User: An arginine in a loop of the Sarcocystidae dynein light chain meets several helices of a 79-residue minibinder. What surrounds it?

Target: MNAGDKCSPEEFTLWKGAKILWPVDMPDYIVDFIVVRCKQLVEEFNPDKNPLQIAETLKKELDEKWGVYWHVTVGNNFGSYVVHQKRRFIYFTIGHVSFLIYKAH

Starting binder: GMTEDERIAQELRKKLSAVKPDDKESLQRFVELLYQEAGQNQKPELRRLYKNPTKENAKKFLEDLFSEDQEVSRVGAPN

Modelled complex:
């Protein structure tokens, strides 16, 4: 793997304990905010019982910080096919919980 | 109002315009700013640009980063 870390769809990059699946189409400073915040939210709002509260809280914070039309999905058994803004897409897991986060008008 | 991306792109355009074409060190410092806004998936191309920067190629990368082009991504197991 060269220094750019281009991976197959099933490979991941570890980021503060999150397993982020390639491709990572998101600037590092936003990745860091999202991962840190999701770690806090899963501790605060049990994701098996309260995934909607996690999604809503994160969506509102992202809209405030980086503009509107963020979409957040929290769960552990879903497929998705989305069209998104460049540099505004990430998919990762913390434990057994998956997070799909992207910006799209 | 102006989006955050539009604001960042304008700031980066202004900074690049001030860099002299033959000043490799300043071009390399500019490319480092592009790293801050690029996704991880674009870093191999940025590394190549960093090694041999030109003002024209830095400008092309900047405009591609902030283009309104959309991307498709898929996650999860096939249905």
């Amino acid at each position: 793997m060269n220094a750019g870390d281009k991976c197959s769809p099933e490979e991941f990059t570890l980021w503060k304990g999150a397993k982020i699946l390639w491709p990572v189409d998101m600037p590092d400073y936003i990745v860091d905010f999202i991962v840190v915040r999701c770690k806090q939210l899963v501790e605060e709002f049990n994701p098996d019982k309260n995934p909607l509260q996690i999604a809503e809280t994160l969506k509102k914070e992202l809209d405030e910080k980086w503009g509107v039309y963020w979409h957040v999905t929290v769960g552990n058994n879903f497929g998705s096919y989305v069209v998104h803004q460049k540099r505004r897409f990430i998919y990762f897991t913390i434990g057994h919980v998956s997070f799909l986060i992207y910006k799209a008008h | 109002g102006m989006t955050e991306d539009e604001r960042i792109a304008q700031e980066l355009r202004k900074k690049l315009s001030a860099v002299k074409p033959d000043d490799k060190e300043s071009l390399q410092r500019f490319v480092e700013l592009l790293y801050q806004e690029a996704g991880q998936n674009q870093k191999p191309e940025l590394r190549r640009l960093y090694k041999n920067p030109t003002k024209e190629n830095a400008k092309k990368f900047l405009e591609d980063l902030f283009s309104e082009d959309q991307e498709v991504s898929r996650v999860g197991a096939p249905n």

Reply: That is target R87, contacted by binder D5, E37, L65 and F66. Nearby, binder residues 71 to 75 pair as a strand with target S80 to H84, while binder Q40 and N41 hold the backbone of target V24. All structures and outcomes here are computed predictions, not assay measurements. Each candidate is compared with the template, the best design so far.

User: Binder E71 pairs with target H84 and rests against K86, while binder V72 lies on target Y81. Are E71V and V72P likely to reinforce the interaction?

Reply: Yes, it is predicted to be reinforced, and both swaps enter the template. V71 keeps those contacts and adds a backbone hydrogen bond to target H84, while P72 only grazes the target strand. Valine's preference for strands may help, but neither swap is isolated.

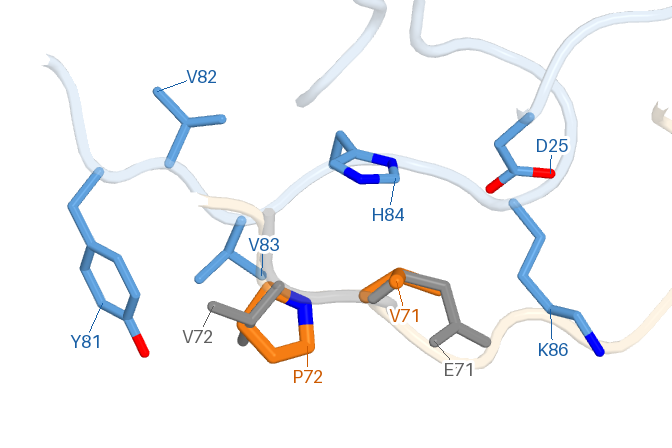
E71V and V72P beside target Y81, H84 and K86, with old side chains gray, new ones orange and target residues blue. Dashes in these pictures mark polar contacts in a single prediction; a bond that most other predictions lack is treated as absent in the text.

User: Binder E4 has no steady contact, D64 forms a salt bridge with target K86, Q70 leans on target V83, and A77 brushes target F78. What is the verdict on E4Y, D64S, Q70L and A77F: tighter, looser or the same?

Reply: Tighter, as modelled, and all four carry forward. Y4 reaches target Y29 and W66, S64 hydrogen-bonds to target K86, L70 covers target V83 and Q85, and F77 meets target L21 and Y91. Added nonpolar contact plausibly helps, though the credit belongs to the group.

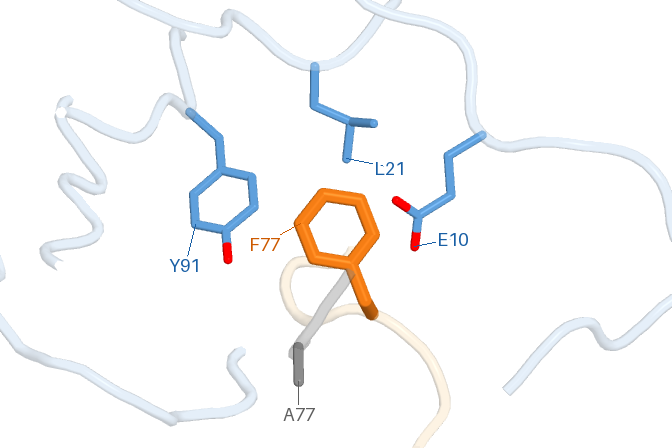
A77F near target L21 and Y91.

User: Binder L70 sits against target V83 and Q85. Could L70M boost affinity?

Reply: No, predicted binding stays level, so the template keeps leucine. Methionine also reaches target H84 and A104, but its flexibility may offset the extra contact.

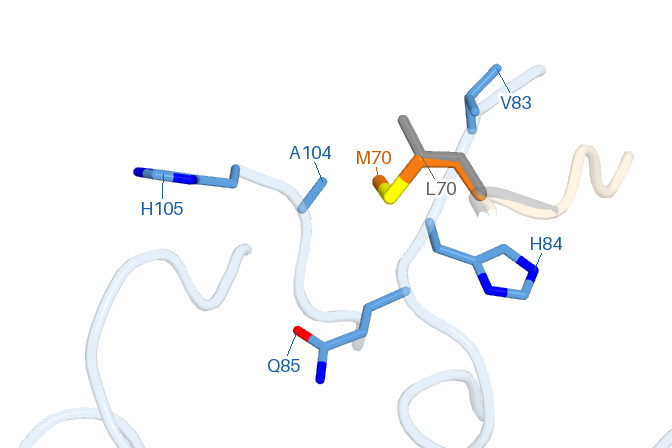
L70M among target V83, H84, Q85 and A104.

User: Binder P78 has no lasting contact with the target. Would P78F make the binder better?

Reply: Probably not; it looks unchanged in the prediction, and proline stays. The ring finds no steady partner either, suggesting that this loop position contributes little.

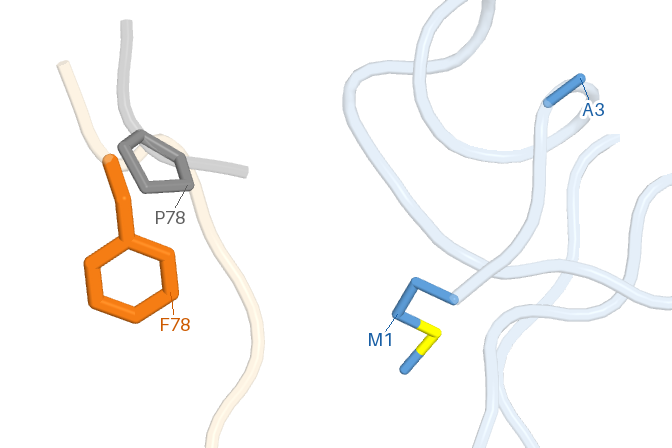
P78F with target M1 and A3.

User: Binder Q36 skims target P27 and Y29, and L70 contacts target V83 and Q85. What is the expected effect of Q36R with L70F?

Reply: Negative, so neither is kept. R36 remains peripheral, while F70 lies against target V83, H84 and H105 and leaves Q85. The rigid ring may fit poorly, although the arginine could share the blame.

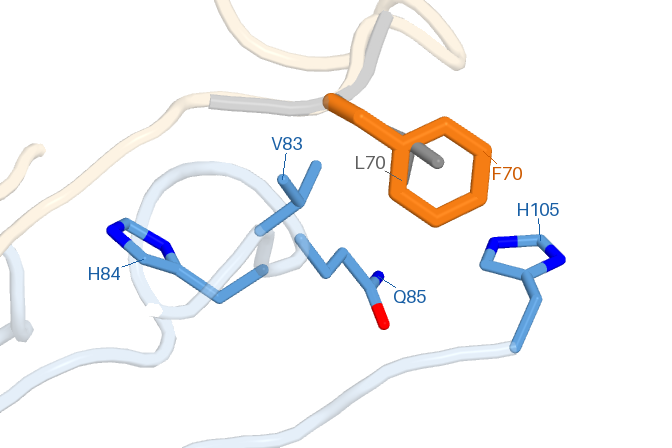
L70F beside target V83, H84, Q85 and H105.

User: Binder E37 rests on and hydrogen-bonds to target Y29, and holds target R87 through a salt bridge and a backbone hydrogen bond. Is E37R likely to reinforce the interaction?

Reply: No, it is predicted to be badly undermined, and the template stands. R37 keeps target Y29 but loses R87, and binder Q40 and N41 lose their backbone bonds to target V24. A positive charge facing the target arginine probably unsettles the wider interface.

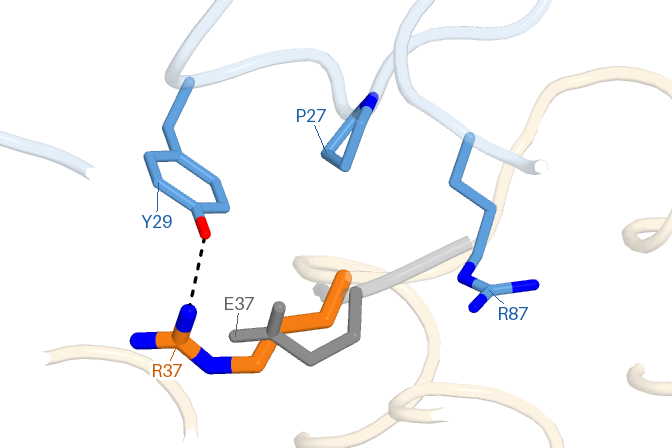
E37R near target P27, Y29 and R87.

User: Binder N41 contacts target V24 and D25, L65 meets target R87, V71 lies on target H84 and K86, and P72 grazes the target strand. Tighter, looser or the same with N41D, L65M, V71A and P72I?

Reply: The same, by prediction, and none is adopted. D41 trades its partners for target P23, M65 keeps target R87, A71 retains only backbone pairing, and I72 settles on target Y81. Gains and losses may cancel.

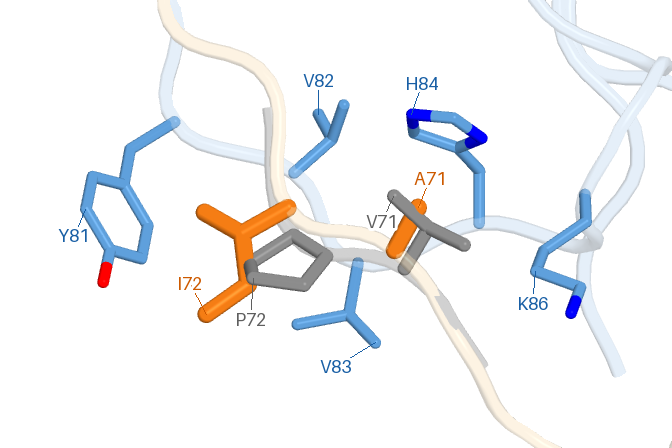
V71A and P72I along target Y81 to H84 and K86.

User: Binder Y4 hydrogen-bonds to target Y29 and leans on W66. Could Y4I boost binding?

Reply: No, computed binding stays level, and tyrosine remains. Isoleucine still touches target W66 but lacks the hydrogen bond, which therefore seems dispensable.

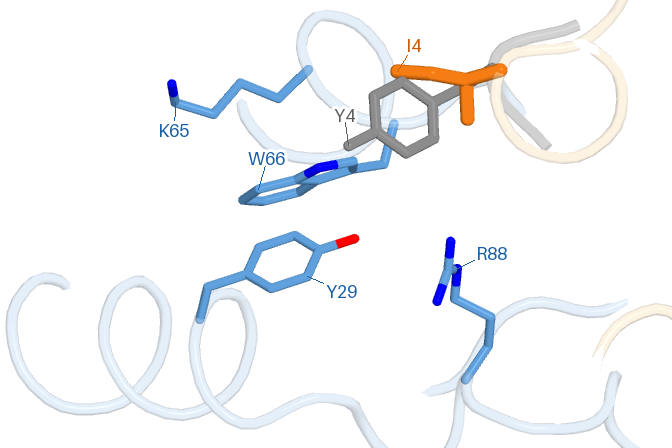
Y4I near target Y29 and W66.

User: Binder S64 hydrogen-bonds to target K86. Would reverting it with S64D make the binder better?

Reply: Probably not; the prediction looks unchanged, so serine stays. Aspartate restores the salt bridge to target K86, and either polar contact appears adequate. D64S is thus unlikely to explain the earlier gain.

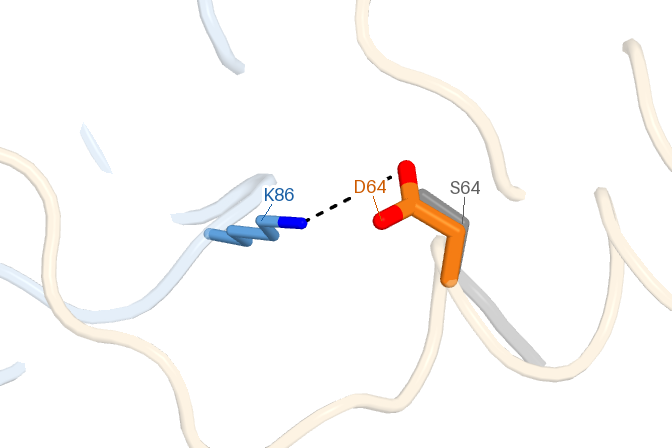
S64D beside target K86.

User: Binder V71 pairs with target H84 and nestles against H84 and K86. What is the predicted effect of V71A alone?

Reply: Negative, and valine is retained. Alanine preserves the backbone bonds but gives up the packing, and binder S64 loses a hydrogen bond to target K86. Side-chain bulk seems useful here, so the swaps that accompany V71A in the earlier candidate may compensate for its loss.

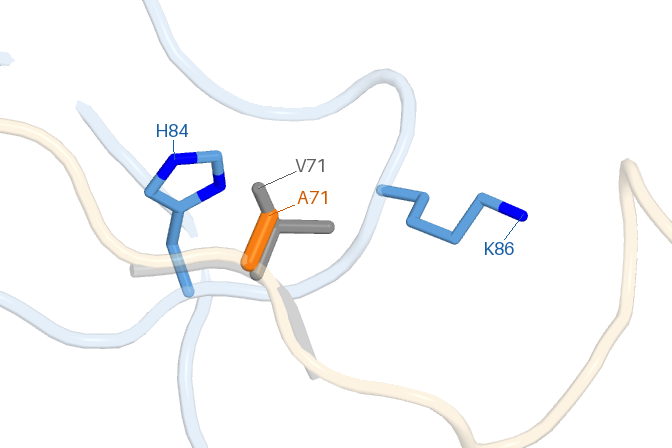
V71A beside target H84 and K86.

User: Binder L70 covers target V83 and Q85, while P72 only brushes target Y81 to H84. Are L70S and P72D likely to reinforce the interaction?

Reply: No, the modelled interaction is undermined, and both are dropped. D72 gains a hydrogen bond and packing with target Y81, but S70 hardly reaches the target, and binder V71 loses a bond to target H84. Losing leucine's nonpolar surface is a plausible cause, though aspartate may also suit the strand poorly.

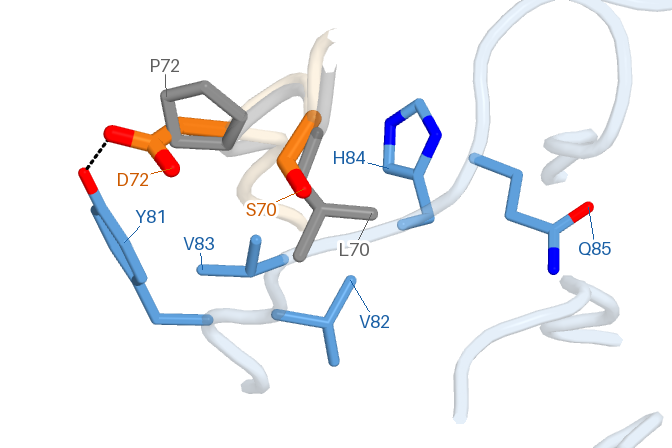
L70S and P72D along target Y81 to Q85.

User: Binder Q36 skims target P27 and Y29, E37 links target Y29 and R87, and S64 bonds to target K86. Binder V75 sits among target F78, S80, F89, Y91 and L100. What is the verdict on Q36L, E37L, S64W and V75H?

Reply: Looser in the prediction, so the template holds. L36 stays marginal, and W64 lies on target K86 and R87. L37 keeps only its backbone bond to target R87, while H75 contacts target L21, F89 and Y91 but leaves L100. Removing the glutamate or putting a polar ring in a greasy patch could each be costly.

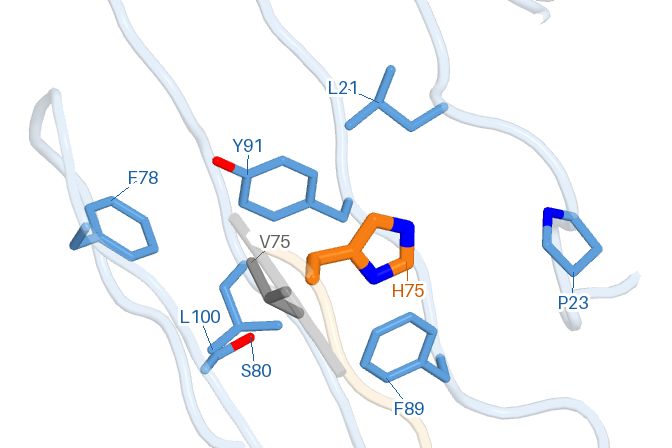
V75H among target L21, F89, Y91 and L100.

User: Binder D5 forms salt bridges with target R87 and R88, E37 and L65 both engage target R87, and V71 touches target H84 and K86. Could D5F, E37R, L65D and V71R boost affinity?

Reply: No, they sharply reduce predicted binding and are discarded. The binder cannot be placed reliably, so there are no new contacts to interpret. E37R is very damaging alone and probably contributes.

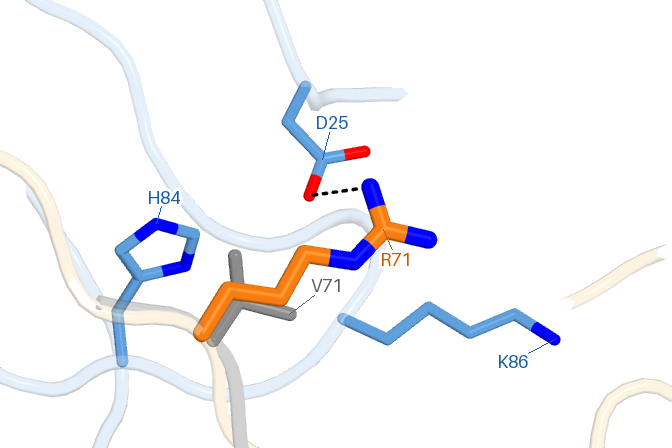
V71R with target D25, H84 and K86.

User: Binder E37 spans target Y29 and R87. Would the uncharged swap E37V make the binder better?

Reply: Probably not; it looks far worse as modelled, and glutamate stays. Valine still touches target Y29 but loses that hydrogen bond and both links to R87, while binder Q40 lets go of target V24. Charge repulsion cannot explain this candidate, so glutamate's reach and polar bonding probably matter too.

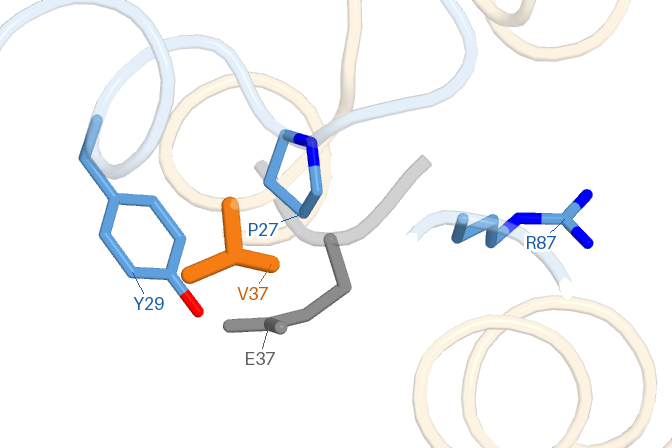
E37V near target P27, Y29 and R87.

User: Binder A38 lightly touches target M26, P27 and R87, Q40 holds target V24 and D28, and L65 and F66 rest on target R87. What is the expected effect of A38M, Q40R, L65Y and F66Y?

Reply: Negative, strongly so, and none carries forward. The binder shifts: both tyrosines contact target R87, but M38 and R40 have no stable partners, and binder E37 loses target Y29. Losing the glutamine's anchorage may drive this, though the swaps cannot be separated.

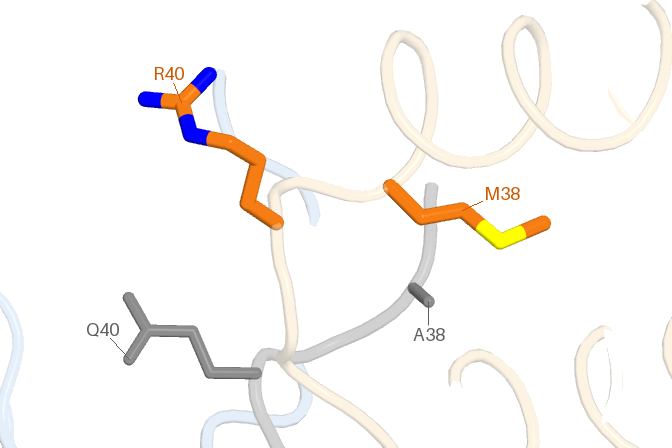
Q40R and A38M, with the old binder laid onto the new pose and no target residue close enough to draw.

User: Binder V75 pairs with target S80 and contacts the patch around F89, Y91 and L100, while binder N79 grazes target N77. Are V75G and N79Q likely to reinforce the interaction?

Reply: No, it is predicted to be left as is, and so is the template. G75 keeps the pairing and adds a backbone bond to target S80, binder S73 gains packing on target H84, and Q79 has no steady partner. The backbone may matter more than the side chain at binder position 75.

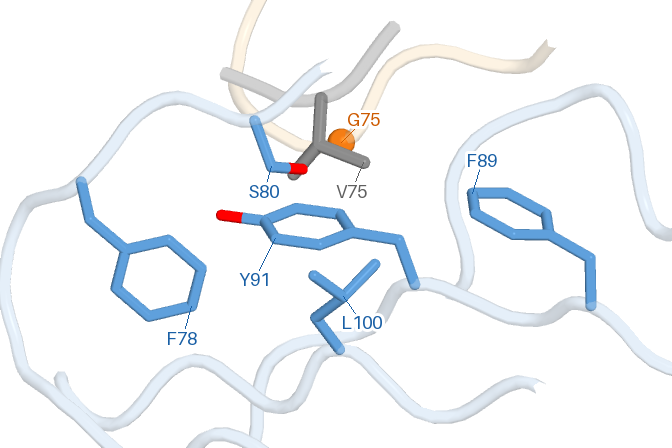
V75G among target S80, F89, Y91 and L100.

User: Binder L70 rests on target V83 and Q85. Tighter, looser or the same with L70Y?

Reply: Looser, as computed, so leucine remains. Tyrosine keeps both partners, adds target H84 and A104, and hydrogen-bonds to the backbone of target H105. These contacts do not explain the loss, but the L70F candidate also suggests that aromatic rings fit poorly here.

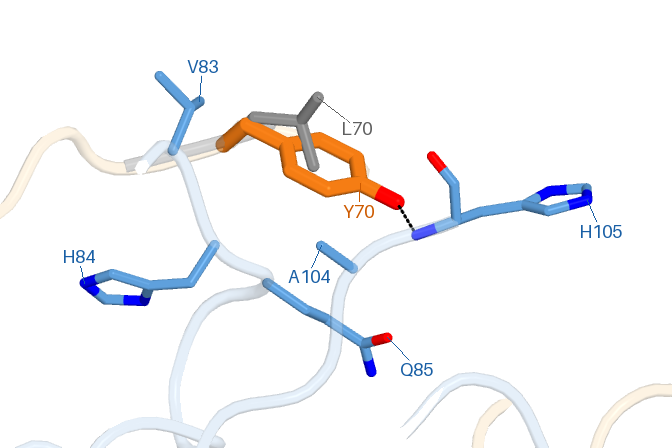
L70Y among target V83, Q85, A104 and H105.

User: Binder L65 lies against target R87 and makes a backbone hydrogen bond to it. Would L65T make the binder better?

Reply: Probably, yes; the prediction improves, and the swap joins the template. T65 still touches target R87 without that bond. Binder D5 and E37 lose their salt bridges to target R87, while D5 gains one with target K103 and binder Q40 gains packing on target D28. The smaller side chain may let the helices settle differently, though the contacts give no clear explanation.

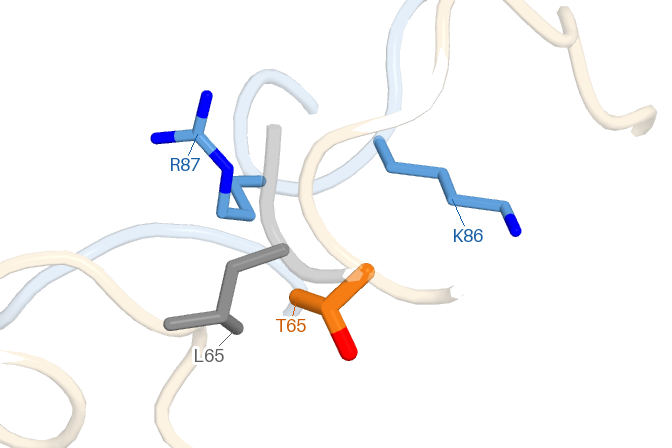
L65T beside target K86 and R87.

User: Which design is best overall?

Reply: The one carrying E4Y, D64S, L65T, Q70L, E71V, V72P and A77F. It is predicted to bind far better than the start, with a confidently modelled interface.

Final binder: GMTYDERIAQELRKKLSAVKPDDKESLQRFVELLYQEAGQNQKPELRRLYKNPTKENAKKFLESTFSEDLVPSRVGFPN

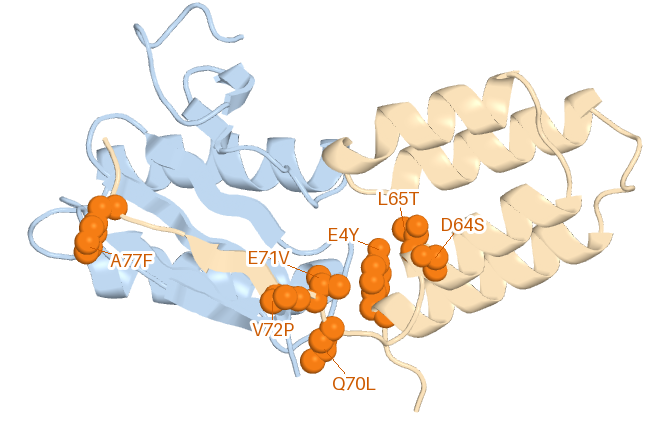
The whole final complex, with the target pale blue, the binder pale orange and side chains that differ from the start as orange spheres.

User: What does this target want from a binder?

Reply: The predictions favor a strand whose positions 71, 73 and 75 pair with the backbones of target H84, V82 and S80. Valine suits binder position 71 better than alanine, while 75 appears to tolerate glycine. Just before the strand, position 70 does best with leucine or methionine against target V83 and Q85.

On the binder's helices, they favor glutamate at 37 between target Y29 and R87, and threonine over leucine at 65. Binder Q40 against target V24 and D28 seems worth preserving, although no candidate changes it alone. Binder position 4 accepts tyrosine or isoleucine on target W66, and 64 accepts serine or aspartate beside target K86.

Above all, the predictions argue against replacing binder E37. They also disfavor aromatic rings at binder position 70, even when a ring touches more of the target.